# Substitutions in a minibinder against a Streptomyces protease

The target was the nickel-type superoxide dismutase maturation protease from Streptomyces.

Target sequence: MGWRVPFVVVEVYGPSMVPTLYEGDRLFVRYGAAVRPGDVVLLRHPFQQDLVVVKRAVERRRGGWWVLGDNGFNRTGDSEDFGSVPEELVLAVARLRYRPRRPDQRSLRARLSWAVSAVRPLLPDPAASSRLRAL

Starting binder sequence: MYYVDVDIYVKLRDGETKEYHLRLRGSLKNPEILSKDLSLVFKSVEGIIEDFDVEKIKVVIKVR

In silico complex, binder last:
């Protein structure tokens, strides 16, 4: 019997998905989920062994998924660099983002603000292809 | 255990170049791992050809 974990938690590093995701955010990702245009996905870099990155799957092409970072001011390490990602290298779809409370958020106001915004769903953004590619 | 170095050089029609350098691990005990890794590298190269206006590609493979 093989092991399949429906959700895994990963931590976001780097700025390429700002403002959708900030460094330190934790993602709940579902392995084996079908990818749809606009999904935020976890993928293995096609040409750097052992590197796993988070990008938005904006378009399906013959070679796989064209993935882009959401950050219009710092887009590196996406399909503009390495092309479409074969489906086998797209590992999981991110479903939820958890943003941990920062150590300096101790006031009641800060705790209430955190509680309202700490967890957010990551919904598909079907318009992302037009928006991101226009840039 | 041994290594396979894969160097990929891509020249686009507009003169831009792309280079990718990988070191894959081979195992006499588990040869299927290298085979799978190589097949994915070549699929990714096929993706490059589909996505960009490629003039030529050079792939250099060296077993160590």
């Amino acid at each position: 019997m093989g092991w399949r974990v429906p959700f895994v938690v990963v931590e976001v590093y780097g700025p390429s998905m700002v403002p959708t995701l900030y460094e330190g955010d934790r993602l709940f990702v579902r392995y084996g989920a079908a990818v749809r245009p606009g999904d935020v996905v976890l993928l293995r870099h096609p040409f750097q062994q052992d590197l796993v990155v988070v990008k938005r799957a904006v378009e399906r092409r013959r070679g796989g998924w064209w993935v882009l970072g959401d950050n219009g001011f710092n887009r590196t390490g996406d399909s503009e660099d390495f092309g479409s990602v074969p489906e086998e290298l797209v590992l999981a779809v991110a479903r939820l983002r958890y943003r941990p409370r920062r150590p300096d958020q101790r006031s009641l106001r800060a705790r209430l603000s955190w509680a309202v915004s700490a967890v957010r769903p990551l919904l598909p953004d079907p318009a992302a292809s037009s928006r991101l590619r226009a840039l | 255990m041994y290594y396979v170095d894969v160097d990929i050089y891509v020249k686009l029609r507009d003169g831009e170049t792309k280079e990718y350098h990988l070191r894959l691990r081979g195992s006499l005990k588990n040869p299927e791992i290298l085979s799978k890794d190589l097949s994915l590298v070549f699929k990714s190269v096929e993706g490059i050809i589909e996505d960009f206006d490629v003039e030529k590609i050079k792939v250099v493979i060296k077993v160590r």

All structures and outcomes here were computed predictions, and none was measured in a laboratory.

## 1. Y20V

In the starting design, the first incumbent, Tyr20 on the binder's second strand lay against target Phe47 and Phe82 and hydrogen-bonded to the Asp81 backbone. All told, the Y20V variant was predicted to bind far more weakly. No reliable complex emerged, perhaps because valine was too short to reach the target's aromatic rings.

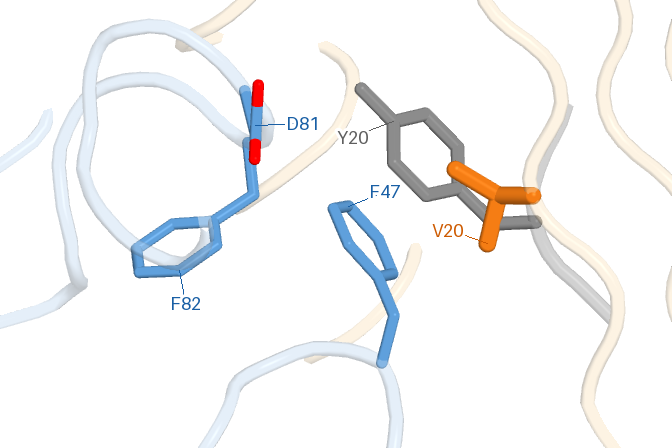
Y20V beside target Phe47, Asp81 and Phe82, with the old side chain gray, the new one orange and target residues blue. Each close-up shows one of several predicted models, with close polar atoms joined by dashes; the text follows the consensus of the predictions, so the two can differ.

## 2. S44Q + D51E

On the binder's helix, Ser44 touched target Phe47 and Pro86. Binder Asp51 formed a salt bridge with target Arg61, rested against Trp66 and hydrogen-bonded to Ser84. The substitutions sharply reduced predicted affinity.

Gln44 reached the backbone of target Phe82 and Ser84. Glu51 kept the salt bridge but lost the bond to the Ser84 backbone, and binder Glu50 left target Arg62. The longer side chains may have disturbed a close fit.

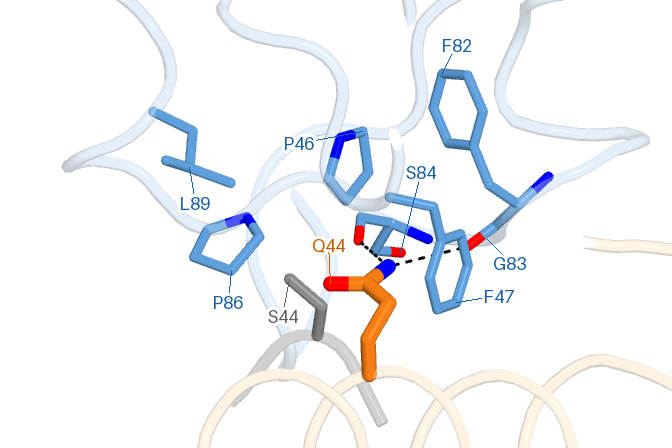
S44Q with target Pro46, Phe47, Phe82, Ser84 and Pro86.

## 3. I8L + L22F

Binder Ile8 and Leu22, on the first and second strands, both contacted target Phe47. Relative to the incumbent, the pair seemed to disfavor complex formation in the model. Both replacements still met Phe47, and binder Val41 joined them, so the contacts did not explain the decline.

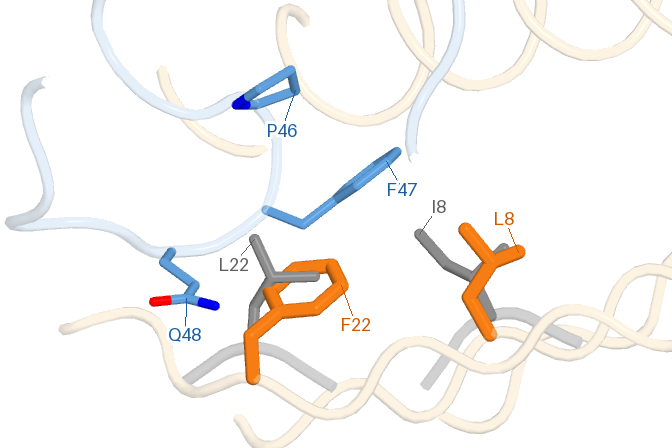
I8L and L22F near target Pro46, Phe47 and Gln48.

## 4. R23S + D51T

Arg23, on the binder's second strand, grazed target Gln49, while binder Asp51 engaged target Arg61, Trp66 and Ser84. Overall, this design was expected to bind more weakly.

Ser23 made a backbone hydrogen bond with target Gln49. Thr51 touched target Trp66 and Gly83 but lacked aspartate's polar contacts, and binder Lys18 lost its bond to the target's Glu80 backbone. The missing charge was a plausible cause, though it was not isolated.

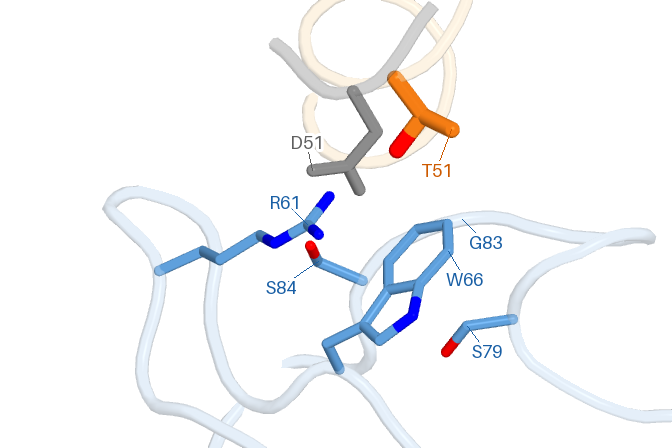
D51T with target Arg61, Trp66, Gly83 and Ser84.

## 5. D51Y

Binder Asp51, the helix's partner for target Arg61 and Ser84, was next replaced alone. The substitution greatly reduced computed affinity. The binder could not be placed with confidence, suggesting that a bulky, neutral ring could not stand in for a small carboxylate.

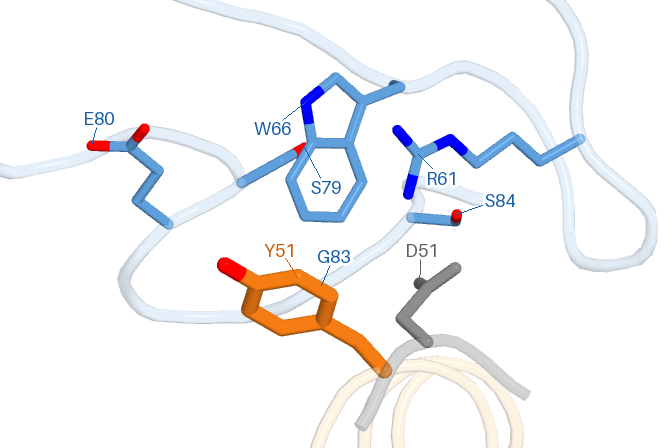
D51Y near target Arg61, Trp66 and Ser84.

## 6. Y20L + E32D

Binder Tyr20 contacted target Phe47, Asp81 and Phe82, whereas Glu32, on the binder's helix, had no lasting partner. Compared with the incumbent, the substitutions were predicted to strongly disfavor complex formation. The binding arrangement became uncertain. As with Y20V, losing the ring was the likelier cause, although E32D could have contributed.

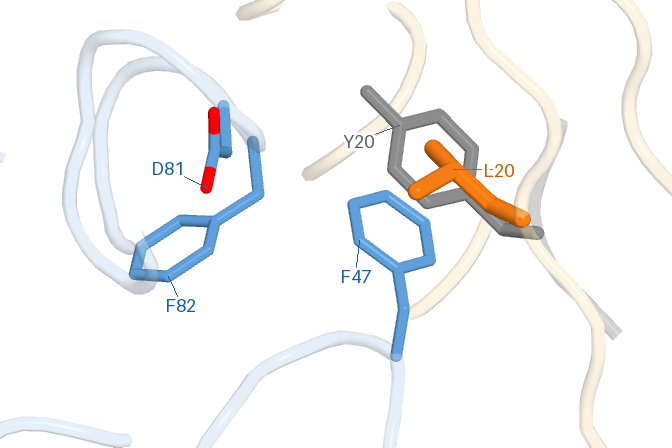
Y20L with target Phe47, Asp81 and Phe82.

## 7. R23Q + L24S

Arg23 and Leu24, on the binder's second strand, only brushed target Gln49. On balance, the variant bound more weakly in the model.

Gln23 still skimmed Gln49, and Ser24 made no consistent contact. Binder Leu22 and Asp37 settled against target Gln49, and binder Val41 against target Phe47. These gains left the decline unexplained.

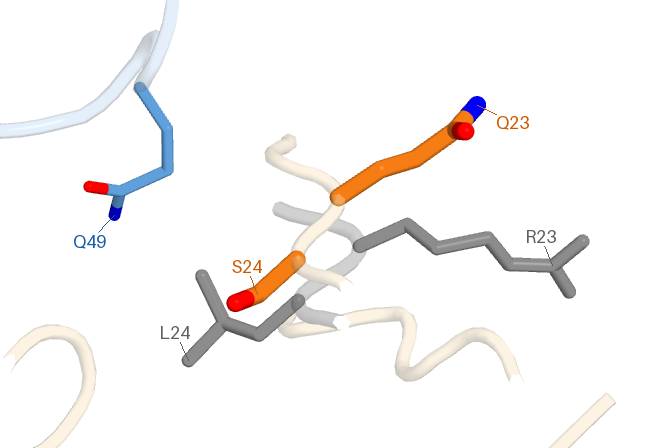
R23Q and L24S beside target Gln49.

## 8. Y20F + D37K

Binder Tyr20 combined ring contacts with a hydrogen bond to the target's Asp81 backbone, while Asp37, on the binder's helix, lightly touched target Gln49. The substitutions enhanced predicted affinity, and this design became the incumbent.

Phe20 stayed against target Phe47 and Phe82 without the hydrogen bond, suggesting that the hydroxyl was dispensable. Lys37 made a backbone hydrogen bond with target Gln49, and binder Val41 met target Phe47. A positive charge may also have suited the nearby target Asp50, but neither substitution could be credited alone.

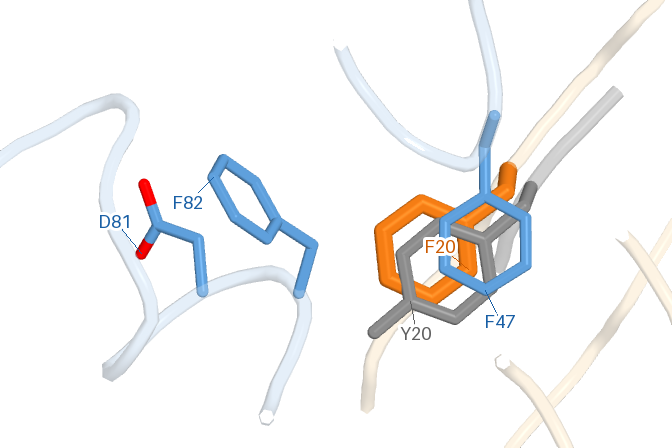
Y20F with target Phe47, Asp81 and Phe82.

## 9. K37D + L38F

Binder Lys37 had its backbone bond with target Gln49, and its helical neighbor Leu38 had no stable contact. Against the new incumbent, the pair was computed to disfavor complex formation.

Asp37 lost that bond and only grazed target Arg44, while Phe38 found no partner. This fitted a preference for lysine at position 37, although L38F clouded the comparison.

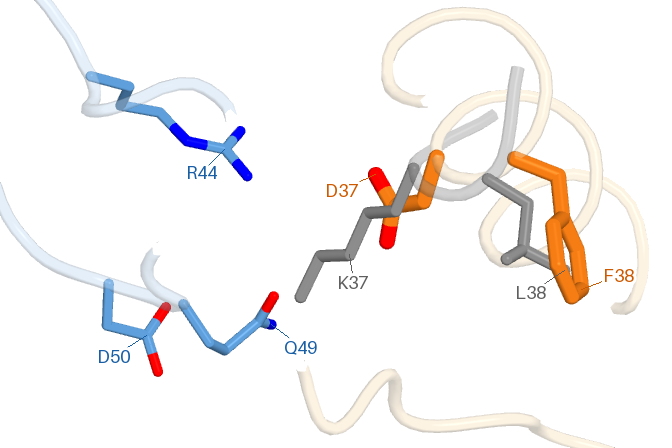
K37D and L38F with target Arg44, Gln49 and Asp50.

## 10. L40V + V45P

On the binder's helix, Leu40 leaned on target Glu88 and Leu89, and Val45 on target Phe47. All told, the variant was predicted to bind much more weakly. It yielded no dependable arrangement. Proline interrupts helical hydrogen bonding, and valine favors helices less than leucine does, so either could have unsettled the helix.

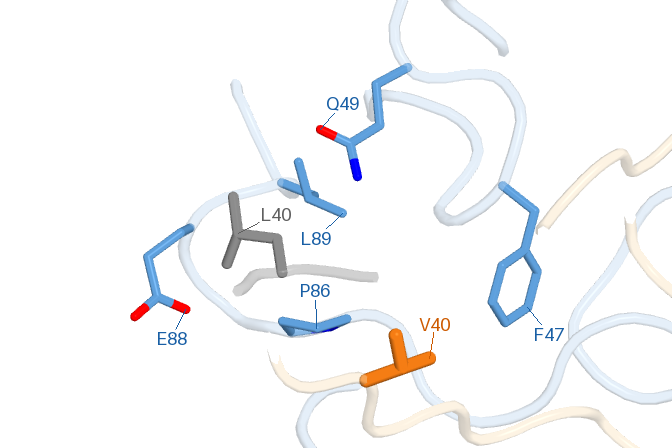
L40V, overlaid on the incumbent's pose, near target Phe47, Glu88 and Leu89.

## 11. F20Y + K43V

Binder Phe20 lay against target Phe47 and Phe82. Lys43, on the binder's helix, touched target Pro86 and formed a salt bridge with Glu88. The substitutions markedly reduced modelled affinity.

Tyr20 regained its bond to the target's Asp81 backbone, while Val43 kept only the Pro86 contact. Losing the salt bridge probably mattered, but the restored hydroxyl may have carried its own cost.

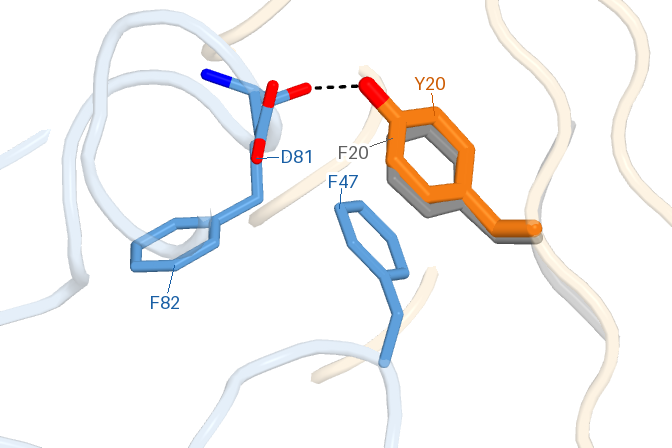
F20Y with target Phe47, Asp81 and Phe82.

## 12. V41I + S44N

Val41 and Ser44, on the binder's helix, both met target Phe47. Relative to the incumbent, the pair was expected to heavily disfavor complex formation.

Asn44 hydrogen-bonded to the target's Pro46 backbone and touched Pro46, Phe47 and Pro86. However, binder Ile41 only skimmed Phe47, and binder Val45 lost it. Added bulk may have pushed the helix away from that ring.

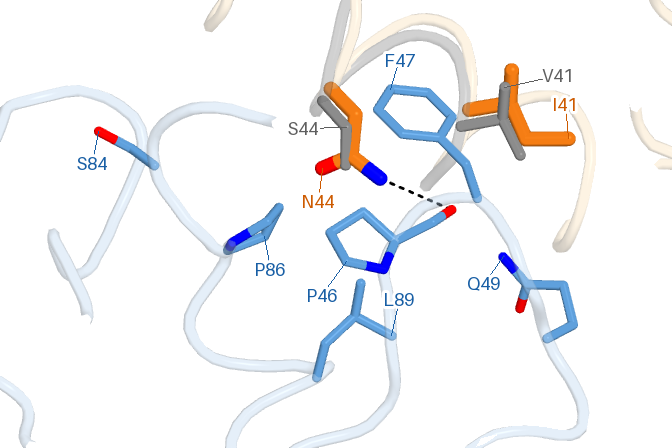
V41I and S44N near target Pro46, Phe47, Gln49 and Pro86.

## 13. F20Y + L40N

Binder Phe20 contacted target Phe47 and Phe82, and binder Leu40 contacted target Glu88 and Leu89. Taken together, the substitutions gave far weaker predicted binding.

Tyr20 again bonded to the target's Asp81 backbone, but Asn40 retained only Leu89. Binder Val45, Ile48 and Phe52 lost target Phe47, Phe82 and Glu80, respectively. This suggested a loosened helix contact, with neither substitution singled out.

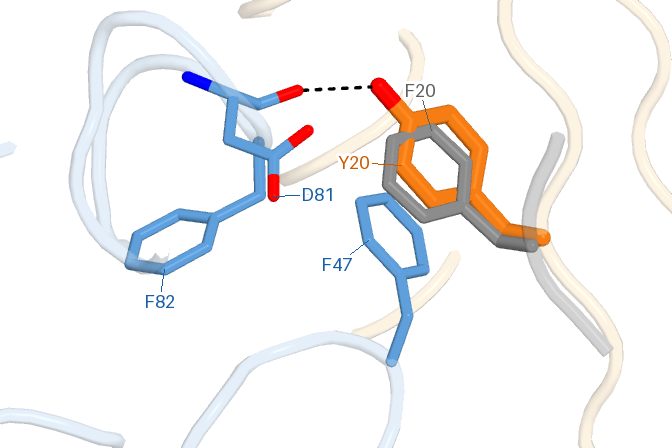
F20Y beside target Phe47, Asp81 and Phe82.

## 14. G47Y

Gly47, on the binder's helix, had no persistent contact with the target. The substitution severely reduced computed affinity. No trustworthy complex remained to explain why. A large ring may simply have found no room where glycine had fitted.

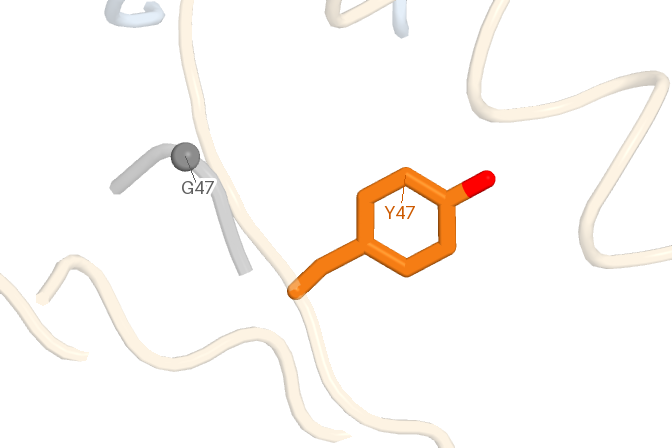
G47Y, overlaid on the incumbent's pose, with no target residue close enough to draw.

## 15. F52Q

Phe52, in the loop after the binder's helix, rested against target Trp66, Glu80 and Gly83. Compared with the incumbent, F52Q was predicted to strongly disfavor complex formation. The binder's placement became uncertain, possibly because flexible, polar glutamine could not replace a broad nonpolar surface against tryptophan.

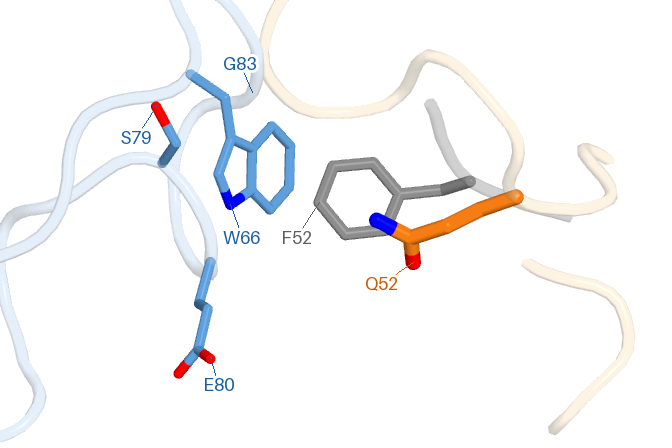
F52Q, overlaid on the incumbent's pose, near target Trp66, Glu80 and Gly83.

## 16. L22S

Leu22, on the binder's second strand, made nonpolar contact with target Phe47. Overall, the L22S variant bound more strongly in the model and became the incumbent.

Ser22 hydrogen-bonded to the Phe47 backbone. Binder Phe20 also gained contact with target Asp81, and binder Lys37 formed a salt bridge with target Asp50. A small hydroxyl-bearing residue may have allowed a closer fit than leucine or the phenylalanine of design 3.

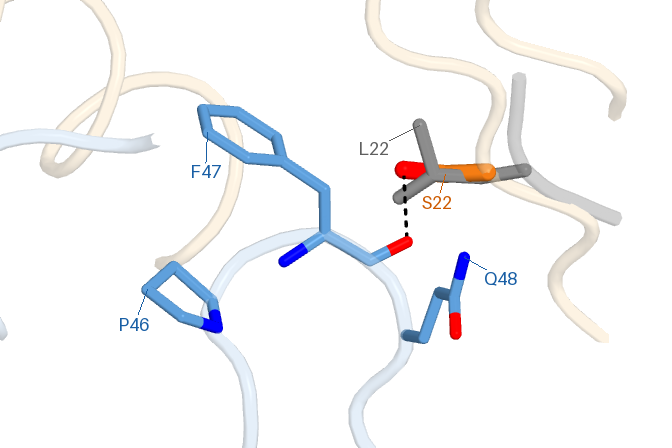
L22S with target Pro46, Phe47 and Gln48.

## 17. D51Q

Binder Asp51 still paired with target Arg61, touched Trp66 and hydrogen-bonded to Ser84. The substitution reduced predicted affinity.

Gln51 kept Trp66 but traded the salt bridge for a hydrogen bond to Arg61 and lost Ser84. Binder Lys37 lost its bridge to target Asp50, and binder Phe52 left target Trp66. Together with the glutamate, threonine and tyrosine designs, this suggested that both charge and short reach mattered.

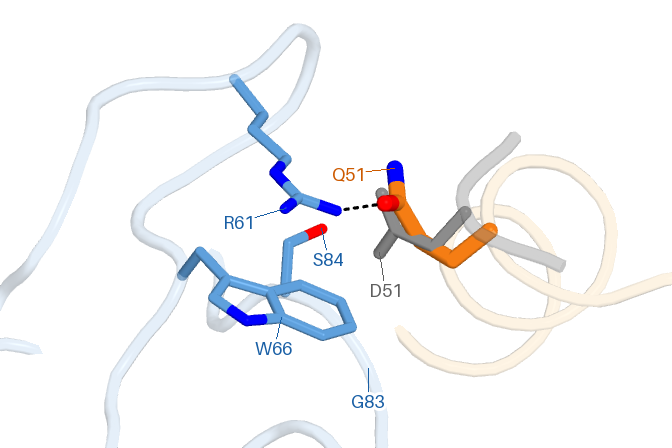
D51Q with target Arg61, Trp66, Gly83 and Ser84.

## What the predictions favored

Design 16 was the best overall. It carried Y20F + L22S + D37K and was predicted to bind far better than the starting design, with a confidently modelled interface.

Final binder sequence: MYYVDVDIYVKLRDGETKEFHSRLRGSLKNPEILSKKLSLVFKSVEGIIEDFDVEKIKVVIKVR

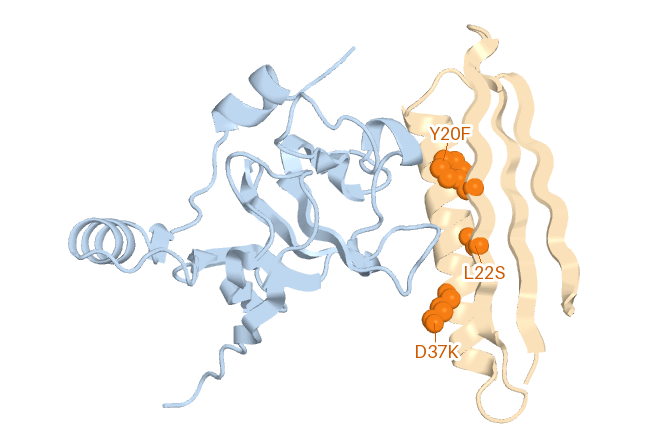
The final complex, with the target pale blue, the binder pale orange and the Y20F, L22S and D37K side chains as orange spheres.

The predictions favored a binder that surrounded target Phe47 with nonpolar side chains: Ile8, Phe20, Val41, Val45 and Ile48, with Phe20 and Ile48 also covering target Phe82. Binder position 20 did best with an aromatic ring, and position 22 with a small hydrogen-bonding residue. Further nonpolar contact came from binder Phe52 against target Trp66 and binder Leu40 against target Leu89.

Around this core, they favored complementary charges: binder Asp51 for target Arg61, with its bonds to Ser84, and binder Lys37 and Lys43 for target Asp50 and Glu88, respectively.

They disfavored removing the rings at binder positions 20 and 52, replacing Asp51, or putting a bulky residue at Gly47. Paired substitutions also argued, less directly, against enlarging Ser44, losing Leu40 or Lys43, and placing proline in the helix. An added hydrogen bond was not enough when the surrounding fit suffered.